# Strand pairing and helix packing in a minibinder against an insecticidal crystal protein

A lone arginine projects from a helix beside an exposed β-strand at this site on an insecticidal crystal protein from the Bacillus cereus group. Here a 66-residue minibinder is mutated against that surface, each trial being compared with the best design so far, the parent sequence. All structures and outcomes are computational predictions, not laboratory measurements.

Target sequence: MFYNRVITMALPSLNAISYLEVYQLDQKYLDKVLTLSQEFQKSLNIEDFSFDFQKAIEITDYYDNTFVTNSINHTIKKEGVSVGKMIDTIYFTINNLLELSEHNNIFRSRVLNTITNAFLNLSHQEKESYFFYYQKDNNQTSYRYHIFLAIQENNENLFLKIVPISIDVTINSNIEEIRILNTHDIRDFTVNIKAINLVFYDIDNPNLLKDFNRS

Starting binder: MRISILYANGVLRVEAYDTDDDEQDEIIDILIDWFRRNAPDAGWKRVVIQFFDDDDNLIYEKTEDA

A model of the two together, with the target as the first chain:
């Protein structure tokens, strides 16, 4: 039996930033949420941080009380729009996926801030703190980041909503030019958003990933 | 409770809100255990855990190195 040593060696060399946002969680479920979010981070391809939908779905196979409620893999192209418009487009797409109630406005504001800060961190970061990025050619740069959302919902049945989200943005600029962009600057953008919306019922019972976590 | 975690440059930054004062030690223990179990594979070097009150004032901070 071979251990997958490639997975254990990959993360320090990729300079990725991952965001985890947890809302309305009873503290007794914190370890389960952290464990699950870490398992979904393992769905990232170690070479380029692309999101592997098949691995993400396989995580749910270990639980009788889970299912996928929605998934998206959307490519959005915008020409001649501001960076701010690109950020709004990503936010709107994610907000529609989340189907959140009105009382989650604070949570939605945090998601918007995360998307905004991912761009701002790229454009103003020191070299060694950057997101995963690469230059496709002299005039195009791509950057990729991931948001892992966890929300405890209280309905007729207690459940946990988990939304791993992968965002890939290509900007018609080289990396040196990006480092001086602000939200008013006009560029061409291609955005790919991959996300899975998961629900775990009866969260007092889930044997969350014991076979993949600390054992 | 509400938690936000950001990873950048080898550091996990955790912000925690809406916690009871008597639960903070248990939350810290859970976060540090999670950090230590995953840091070798993930390349995490440090975790900084900050607790905030209802007015967003910092009320406690814990730092742990890998």
């Amino acid at each position: 039996m071979f251990y997958n040593r490639v997975i254990t060696m990959a993360l320090p060399s990729l300079n990725a930033i991952s965001y985890l946002e947890v809302y309305q969680l009873d503290q007794k479920y914190l370890d389960k949420v952290l464990t699950l979010s870490q398992e979904f981070q393992k769905s990232l391809n170690i070479e380029d941080f692309s999101f592997d939908f098949q691995k993400a779905i396989e995580i749910t196979d270990y639980y009788d009380n889970t299912f996928v409620t929605n998934s998206i893999n959307h490519t959005i192209k915008k020409e001649g729009v501001s960076v701010g418009k690109m950020i709004d487009t990503i936010y709107f797409t994610i907000n529609n996926l989340l189907e959140l109630s009105e009382h989650n406005n604070i949570f939605r504001s945090r998601v918007l801030n995360t998307i905004t800060n991912a761009f701002l961190n790229l454009s103003h970061q020191e070299k060694e703190s950057y997101f995963f990025y690469y230059q496709k050619d002299n005039n195009q740069t791509s950057y990729r980041y991931h948001i892992f959302l966890a929300i405890q919902e209280n309905n007729e049945n207690l459940f946990l909503k988990i939304v791993p989200i992968s965002i890939d943005v290509t900007i018609n600029s080289n990396i040196e030019e990006i480092r001086i962009l602000n939200t008013h600057d006009i560029r061409d953008f291609t955005v790919n958003i991959k996300a899975i919306n998961l629900v775990f019922y009866d969260i007092d019972n889930p044997n969350l990933l014991k076979d993949f976590n600390r054992s | 409770m509400r938690i936000s975690i950001l990873y950048a440059n080898g550091v996990l930054r955790v912000e925690a809100y809406d916690t009871d004062d008597d639960e903070q030690d248990e939350i810290i223990d859970i976060l540090i255990d999670w950090f230590r179990r995953n840091a070798p594979d993930a390349g995490w070097k440090r975790v900084v855990i900050q607790f905030f009150d209802d007015d967003d004032n910092l009320i406690y901070e814990k730092t742990e190195d890998a």

Initially, the binder's first strand pairs with the target backbone from Ser18 to Leu25. The target's arginine, Arg110, bonds to binder Ser4 and Glu15 but also lies near the like-charged binder Arg2. The binder's helix rests along a target helix bearing Gln27, Leu30, Asp31, Leu34 and Gln38.

## Trial 1: Tyr7→Asp

With Tyr7→Asp in the first strand, the modelled interface deteriorates sharply. The tyrosine lies against target Ala16 and pairs with the backbone of target Ser18, whereas the variant cannot be placed reliably. A short, charged side chain is probably a poor substitute for the ring's broad surface.

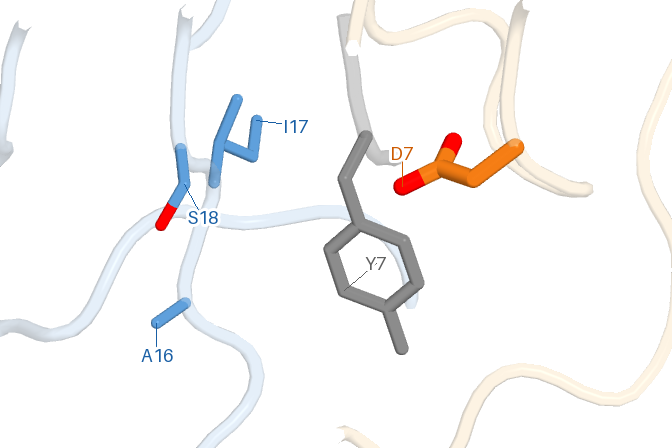
Tyr7→Asp overlaid on the parent pose, with the old side chain gray, the new one orange and target Ala16, Ile17 and Ser18 blue. Throughout, dashed lines are the polar contacts of just the one model drawn; some don't hold up in repeat predictions, and the text doesn't count them.

## Trial 2: Met1→Ala/Trp34→Ile/Asn38→Leu

Met1→Ala/Trp34→Ile/Asn38→Leu causes a large deterioration of the modelled interface. Met1 pairs with the backbone of target Gln24 and Leu25 and reaches target Leu30; alanine only grazes this region. On the binder helix, both new side chains meet target Leu34, but the pose shifts and binder Ile3 loses its pairing with target Val22. A loosened strand may be responsible, though no mutation is tested alone.

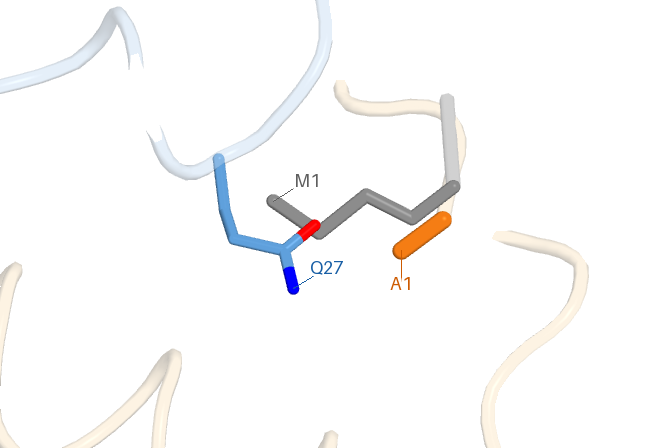
Met1→Ala beside target Gln27, with the old binder overlaid on the new pose.

## Trial 3: Ile5→Val/Arg37→Pro/Asp41→Glu

Under Ile5→Val/Arg37→Pro/Asp41→Glu, the modelled interface deteriorates greatly. The binder shifts, taking strand position 5 from target Leu20 to Glu21 and Tyr23. Pro37 forfeits the salt bridge to target Asp31, while position 41 has no stable contact in either form. Proline, which lacks the amide hydrogen that helices use, is a plausible but unproven cause.

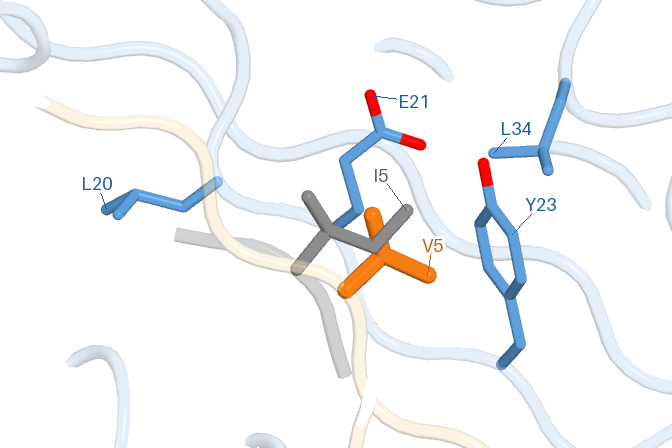
Ile5→Val among target Leu20, Glu21, Tyr23 and Leu34.

## Trial 4: Leu6→Gly

With Leu6→Gly, the modelled interface improves, and the mutation enters the parent sequence. This strand position trades packing against target Tyr19 for a backbone hydrogen bond to target Tyr130, and binder Arg2 gains contact with target Ile106. The pairing also slips by one residue, so that binder Ile3 and Ile5 face target Tyr23 and Glu21. Removing the side chain may let the strand approach the Tyr130 loop.

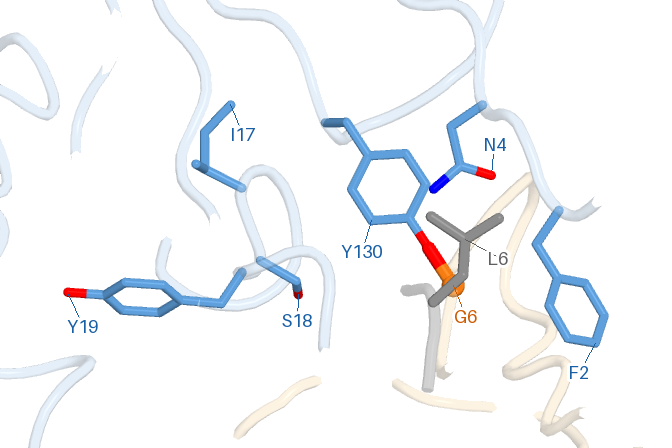
Leu6→Gly near target Ser18, Tyr19 and Tyr130.

## Trial 5: Ile5→Met

Ile5→Met makes the modelled interface deteriorate markedly. Both backbone pairing and packing move from target Glu21 to Leu20, and binder Ile3 and Gly10 gain contacts with target Val22 and Glu128, respectively. These changes do not explain the loss; the strand may prefer a β-branched residue here.

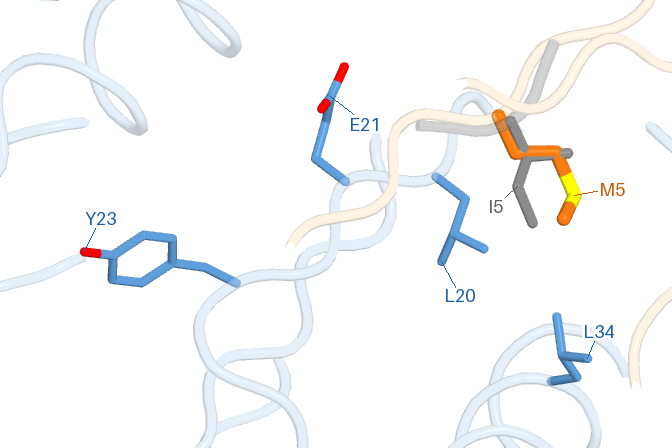
Ile5→Met with target Leu20, Glu21, Tyr23 and Leu34.

## Trial 6: Leu31→Tyr

After Leu31→Tyr in the binder helix, the modelled interface deteriorates severely. Leucine fits against target Leu30 and Leu34, but with tyrosine no dependable arrangement emerges. The larger ring and its hydroxyl probably fit badly in this hydrophobic seam.

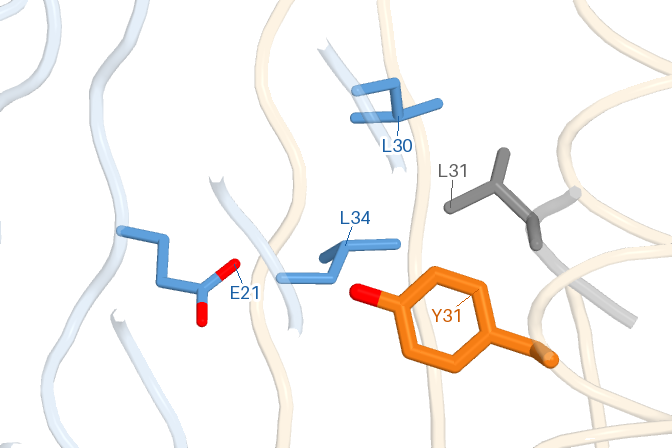
Leu31→Tyr near target Glu21, Leu30 and Leu34.

## Trial 7: Tyr7→Arg

Tyr7→Arg leads the modelled interface to deteriorate. In the parent sequence, the ring now lies against target Ser129 and Tyr130. Arginine keeps the backbone bond to Tyr130, forms a salt bridge with target Glu21 and hydrogen-bonds to target Ser37. These polar gains apparently cannot replace the ring's packing.

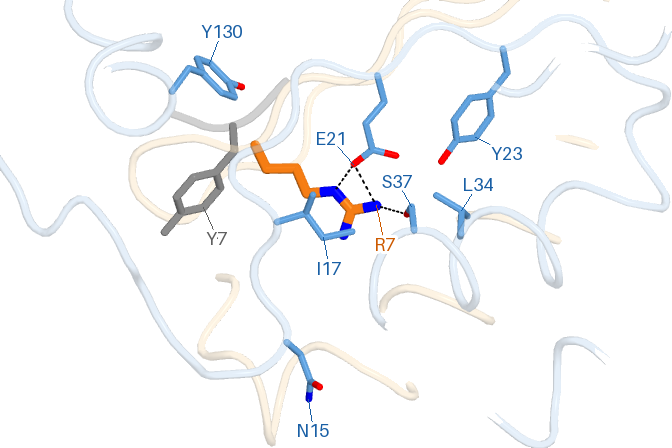
Tyr7→Arg with target Glu21, Ser37 and Tyr130.

## Trial 8: Glu23→Asn/Ile30→Glu/Arg37→Lys

When the helix carries Glu23→Asn/Ile30→Glu/Arg37→Lys, the modelled interface deteriorates steeply. Beforehand, Glu23 touches target Gln27, Ile30 covers target Leu30 and Asp31, and Arg37 pairs with that aspartate. Afterwards the binder's placement is uncertain. Glu30 would put a carboxylate beside a leucine and another acid, a likely penalty that cannot be separated from the other mutations.

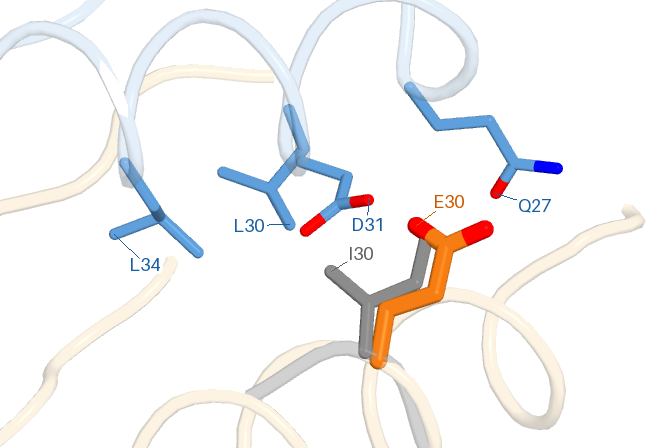
Ile30→Glu overlaid on the parent pose, facing target Gln27, Leu30, Asp31 and Leu34.

## Trial 9: Glu15→Arg

With Glu15→Arg in the second strand, the modelled interface deteriorates. The glutamate has no persistent target contact at this stage, but arginine brings a positive charge close to target Arg110, suggesting repulsion.

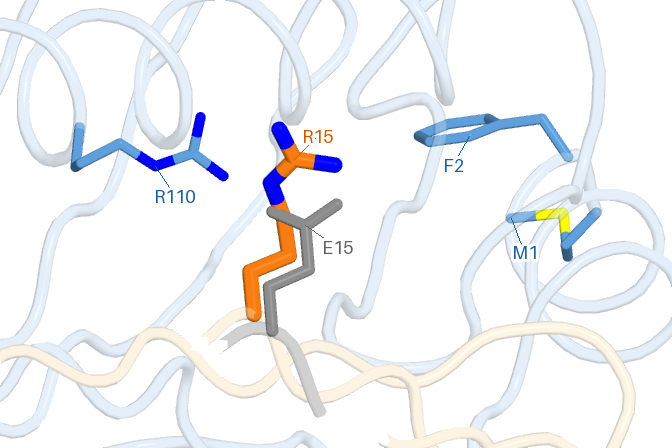
Glu15→Arg near target Met1, Phe2 and Arg110.

## Trial 10: Arg13→Val

Arg13→Val, also in the second strand, produces a large deterioration of the modelled interface. Neither residue engages the target consistently, so direct contacts offer no explanation. Binder Arg2 does end up near target Arg110, a possible indirect cost.

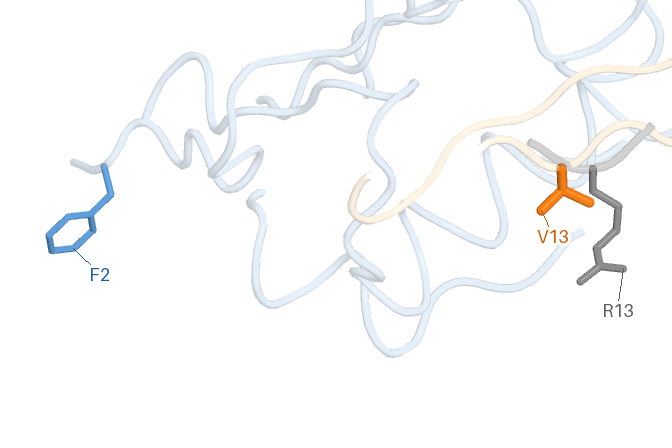
Arg13→Val with target Phe2.

## Trial 11: Ile30→Asn

Following Ile30→Asn, the modelled interface deteriorates sharply. Isoleucine rests on target Leu30 and Asp31, while the variant has no well-defined placement. Even an uncharged polar residue is poorly tolerated, which suggests that this helix position needs hydrophobic bulk.

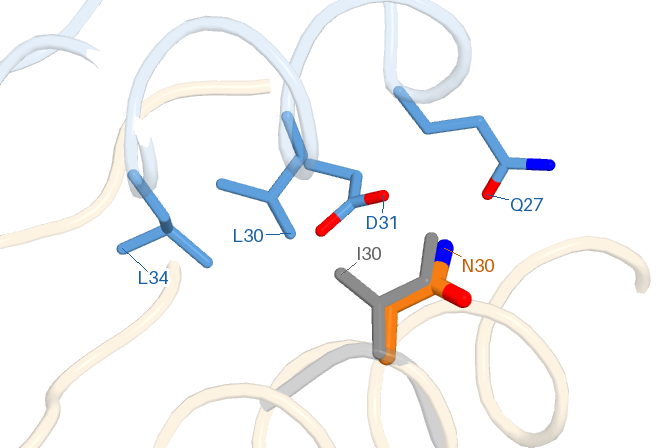
Ile30→Asn overlaid on the parent pose, with target Gln27, Leu30, Asp31 and Leu34.

## Trial 12: Arg2→Asp/Ile3→Met/Trp34→Phe

Under Arg2→Asp/Ile3→Met/Trp34→Phe, the modelled interface improves, and all three mutations are carried forward. Where Arg2 touches target Gln24 and Ile106, Asp2 forms a salt bridge with target Arg110, lies against target Tyr23 and bonds to the Gln24 backbone. Position 3 switches its pairing from target Tyr23 back to Val22, keeping contact with target Leu30. Phe34 retains tryptophan's contacts with target Leu34 and Gln38 and adds target Ile17. Charge complementarity is an attractive explanation, but the gain belongs to the set.

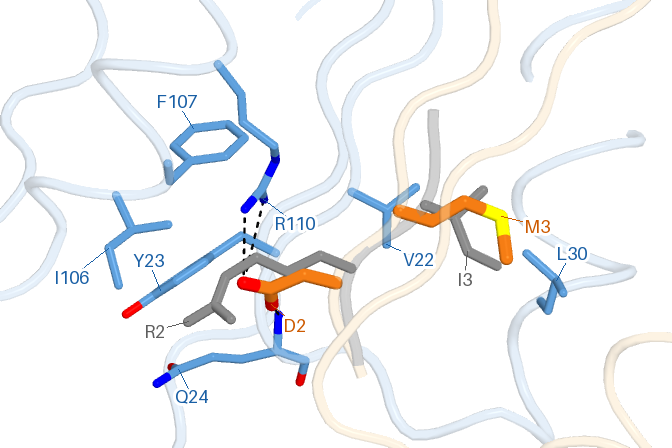
Arg2→Asp/Ile3→Met with target Val22, Tyr23, Gln24, Leu30 and Arg110.

## Trial 13: Phe34→Ile

With Phe34→Ile, the modelled interface deteriorates greatly. Isoleucine still meets target Leu34 but exchanges target Ile17 and Gln38 for Asp31. Hydrophobicity alone seems insufficient: an aromatic ring reaches farther, and β-branching is less comfortable in a helix.

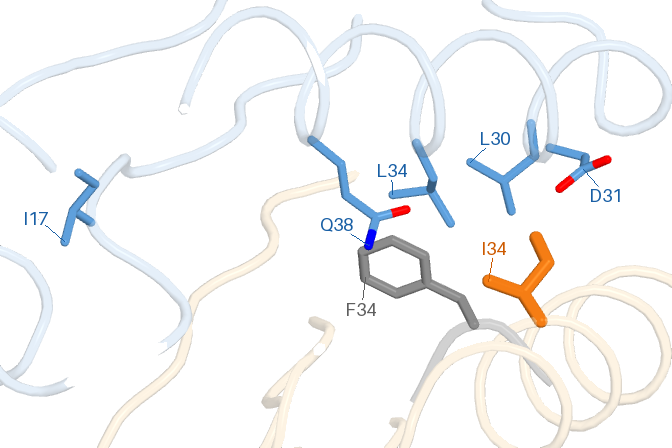
Phe34→Ile among target Ile17, Asp31, Leu34 and Gln38.

## Trial 14: Met3→Ile/Leu12→Glu/Ile30→Val

Met3→Ile/Leu12→Glu/Ile30→Val makes the modelled interface deteriorate. Positions 3 and 30 keep their partners, but Glu12 in the second strand loses leucine's contact with target Ile17. Binder Trp44 also leaves Ile17, and binder Ile27 leaves target Leu30. Thinner hydrophobic packing probably accounts for the combined effect.

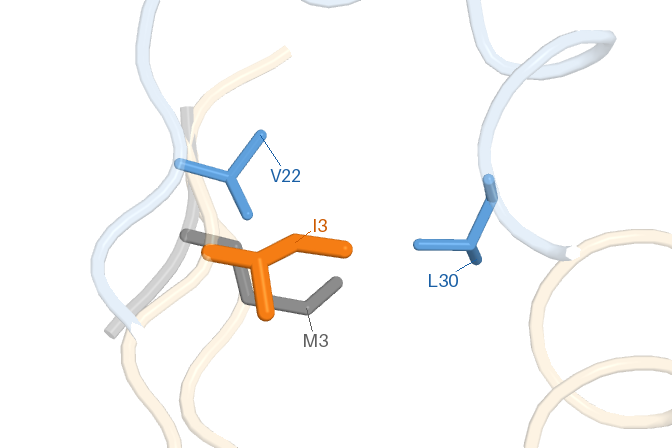
Met3→Ile beside target Val22 and Leu30.

## Trial 15: Ile5→Val

With Ile5→Val alone, the modelled interface improves, and valine joins the parent sequence. It preserves pairing and packing with target Leu20, extends both to target Tyr19, and bonds through its backbone to target Ser18. Binder Trp44 gains contact with target Gln38. A smaller residue that remains β-branched may seat the strand more closely. The loss in trial 3 therefore probably reflects the accompanying mutations or the earlier background.

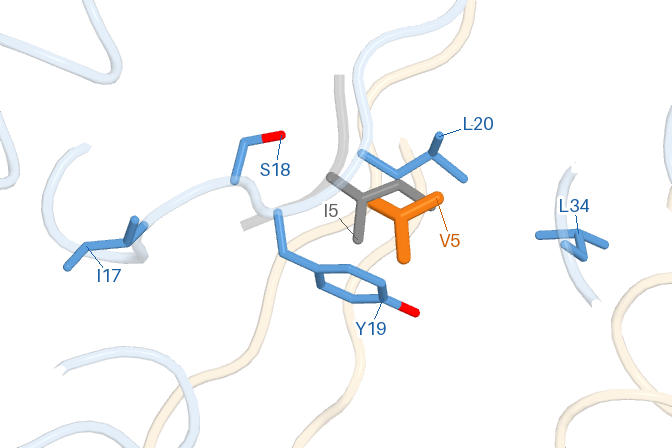
Ile5→Val alongside target Ser18, Tyr19 and Leu20.

## Trial 16: Ala42→Tyr

After Ala42→Tyr near the end of the binder helix, the modelled interface deteriorates. Alanine only brushes target Gln38, whereas tyrosine reaches target Asn15. Binder Asn38 and Trp44 stop packing against Gln38, although Asn38 gains a hydrogen bond to it, and binder Leu31 moves from target Leu34 to Leu30. The added bulk may disturb the fit between the helices.

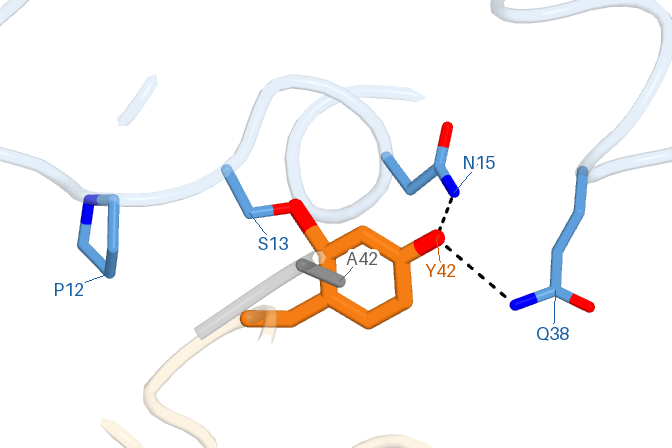
Ala42→Tyr near target Pro12, Ser13, Asn15 and Gln38.

## Trial 17: Asp2→Ile/Glu26→Asp/Phe34→Arg

Asp2→Ile/Glu26→Asp/Phe34→Arg brings a deterioration of the modelled interface. Ile2 gives up the salt bridge to target Arg110 for packing against target Ile106 and Phe107. Asp26 stays on target Gln27 and adds a hydrogen bond. Arg34 still touches target Leu34 and bonds to target Asp31, Thr35 and Gln38, but the pose shifts and binder Arg37 loses its own bridge to Asp31. Together, the new contacts appear not to repay those displaced.

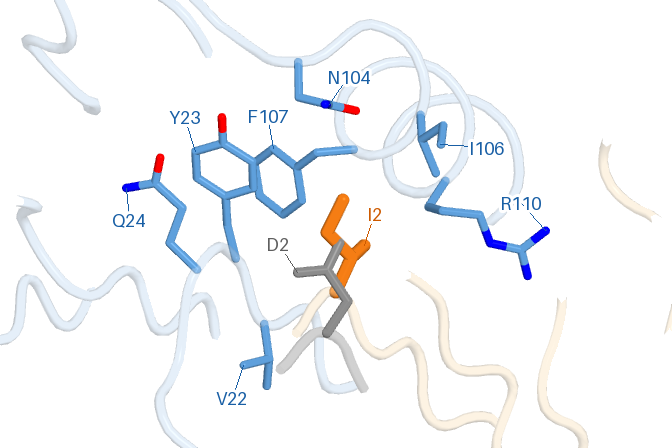
Asp2→Ile with target Tyr23, Ile106, Phe107 and Arg110.

## The design carrying Arg2→Asp/Ile3→Met/Ile5→Val/Leu6→Gly/Trp34→Phe

The best design overall comes from trial 15, and its modelled interface is confidently predicted and greatly improved over the start.

Final binder: MDMSVGYANGVLRVEAYDTDDDEQDEIIDILIDFFRRNAPDAGWKRVVIQFFDDDDNLIYEKTEDA

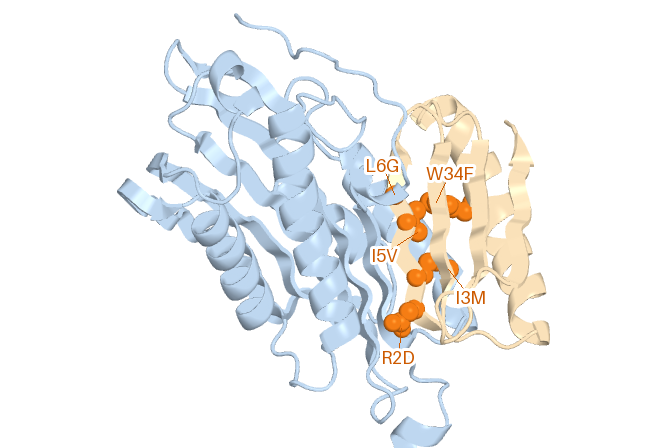
The final complex, with the target pale blue, the binder pale orange and side chains that differ from the start as orange spheres.

The predictions favor a binder strand paired along target Ser18 to Leu25. Binder Met1 and Met3 supply hydrophobic packing against target Leu30, while Asp2 and Ser4 offer acidic and polar partners to target Arg110, although these choices are not tested singly. Individual mutations support a small β-branched valine at position 5, glycine at 6 and an aromatic tyrosine at 7.

On the binder helix, the predictions favor aliphatic Ile30 and Leu31 over the target's leucines, an aromatic residue at 34 spanning target Leu34 and Gln38, and a small residue at 42, with Arg37 retained opposite target Asp31. They disfavor polar or oversized residues at binder positions 30 and 31, charge at 7, valine in place of Arg13, and positive charge near target Arg110.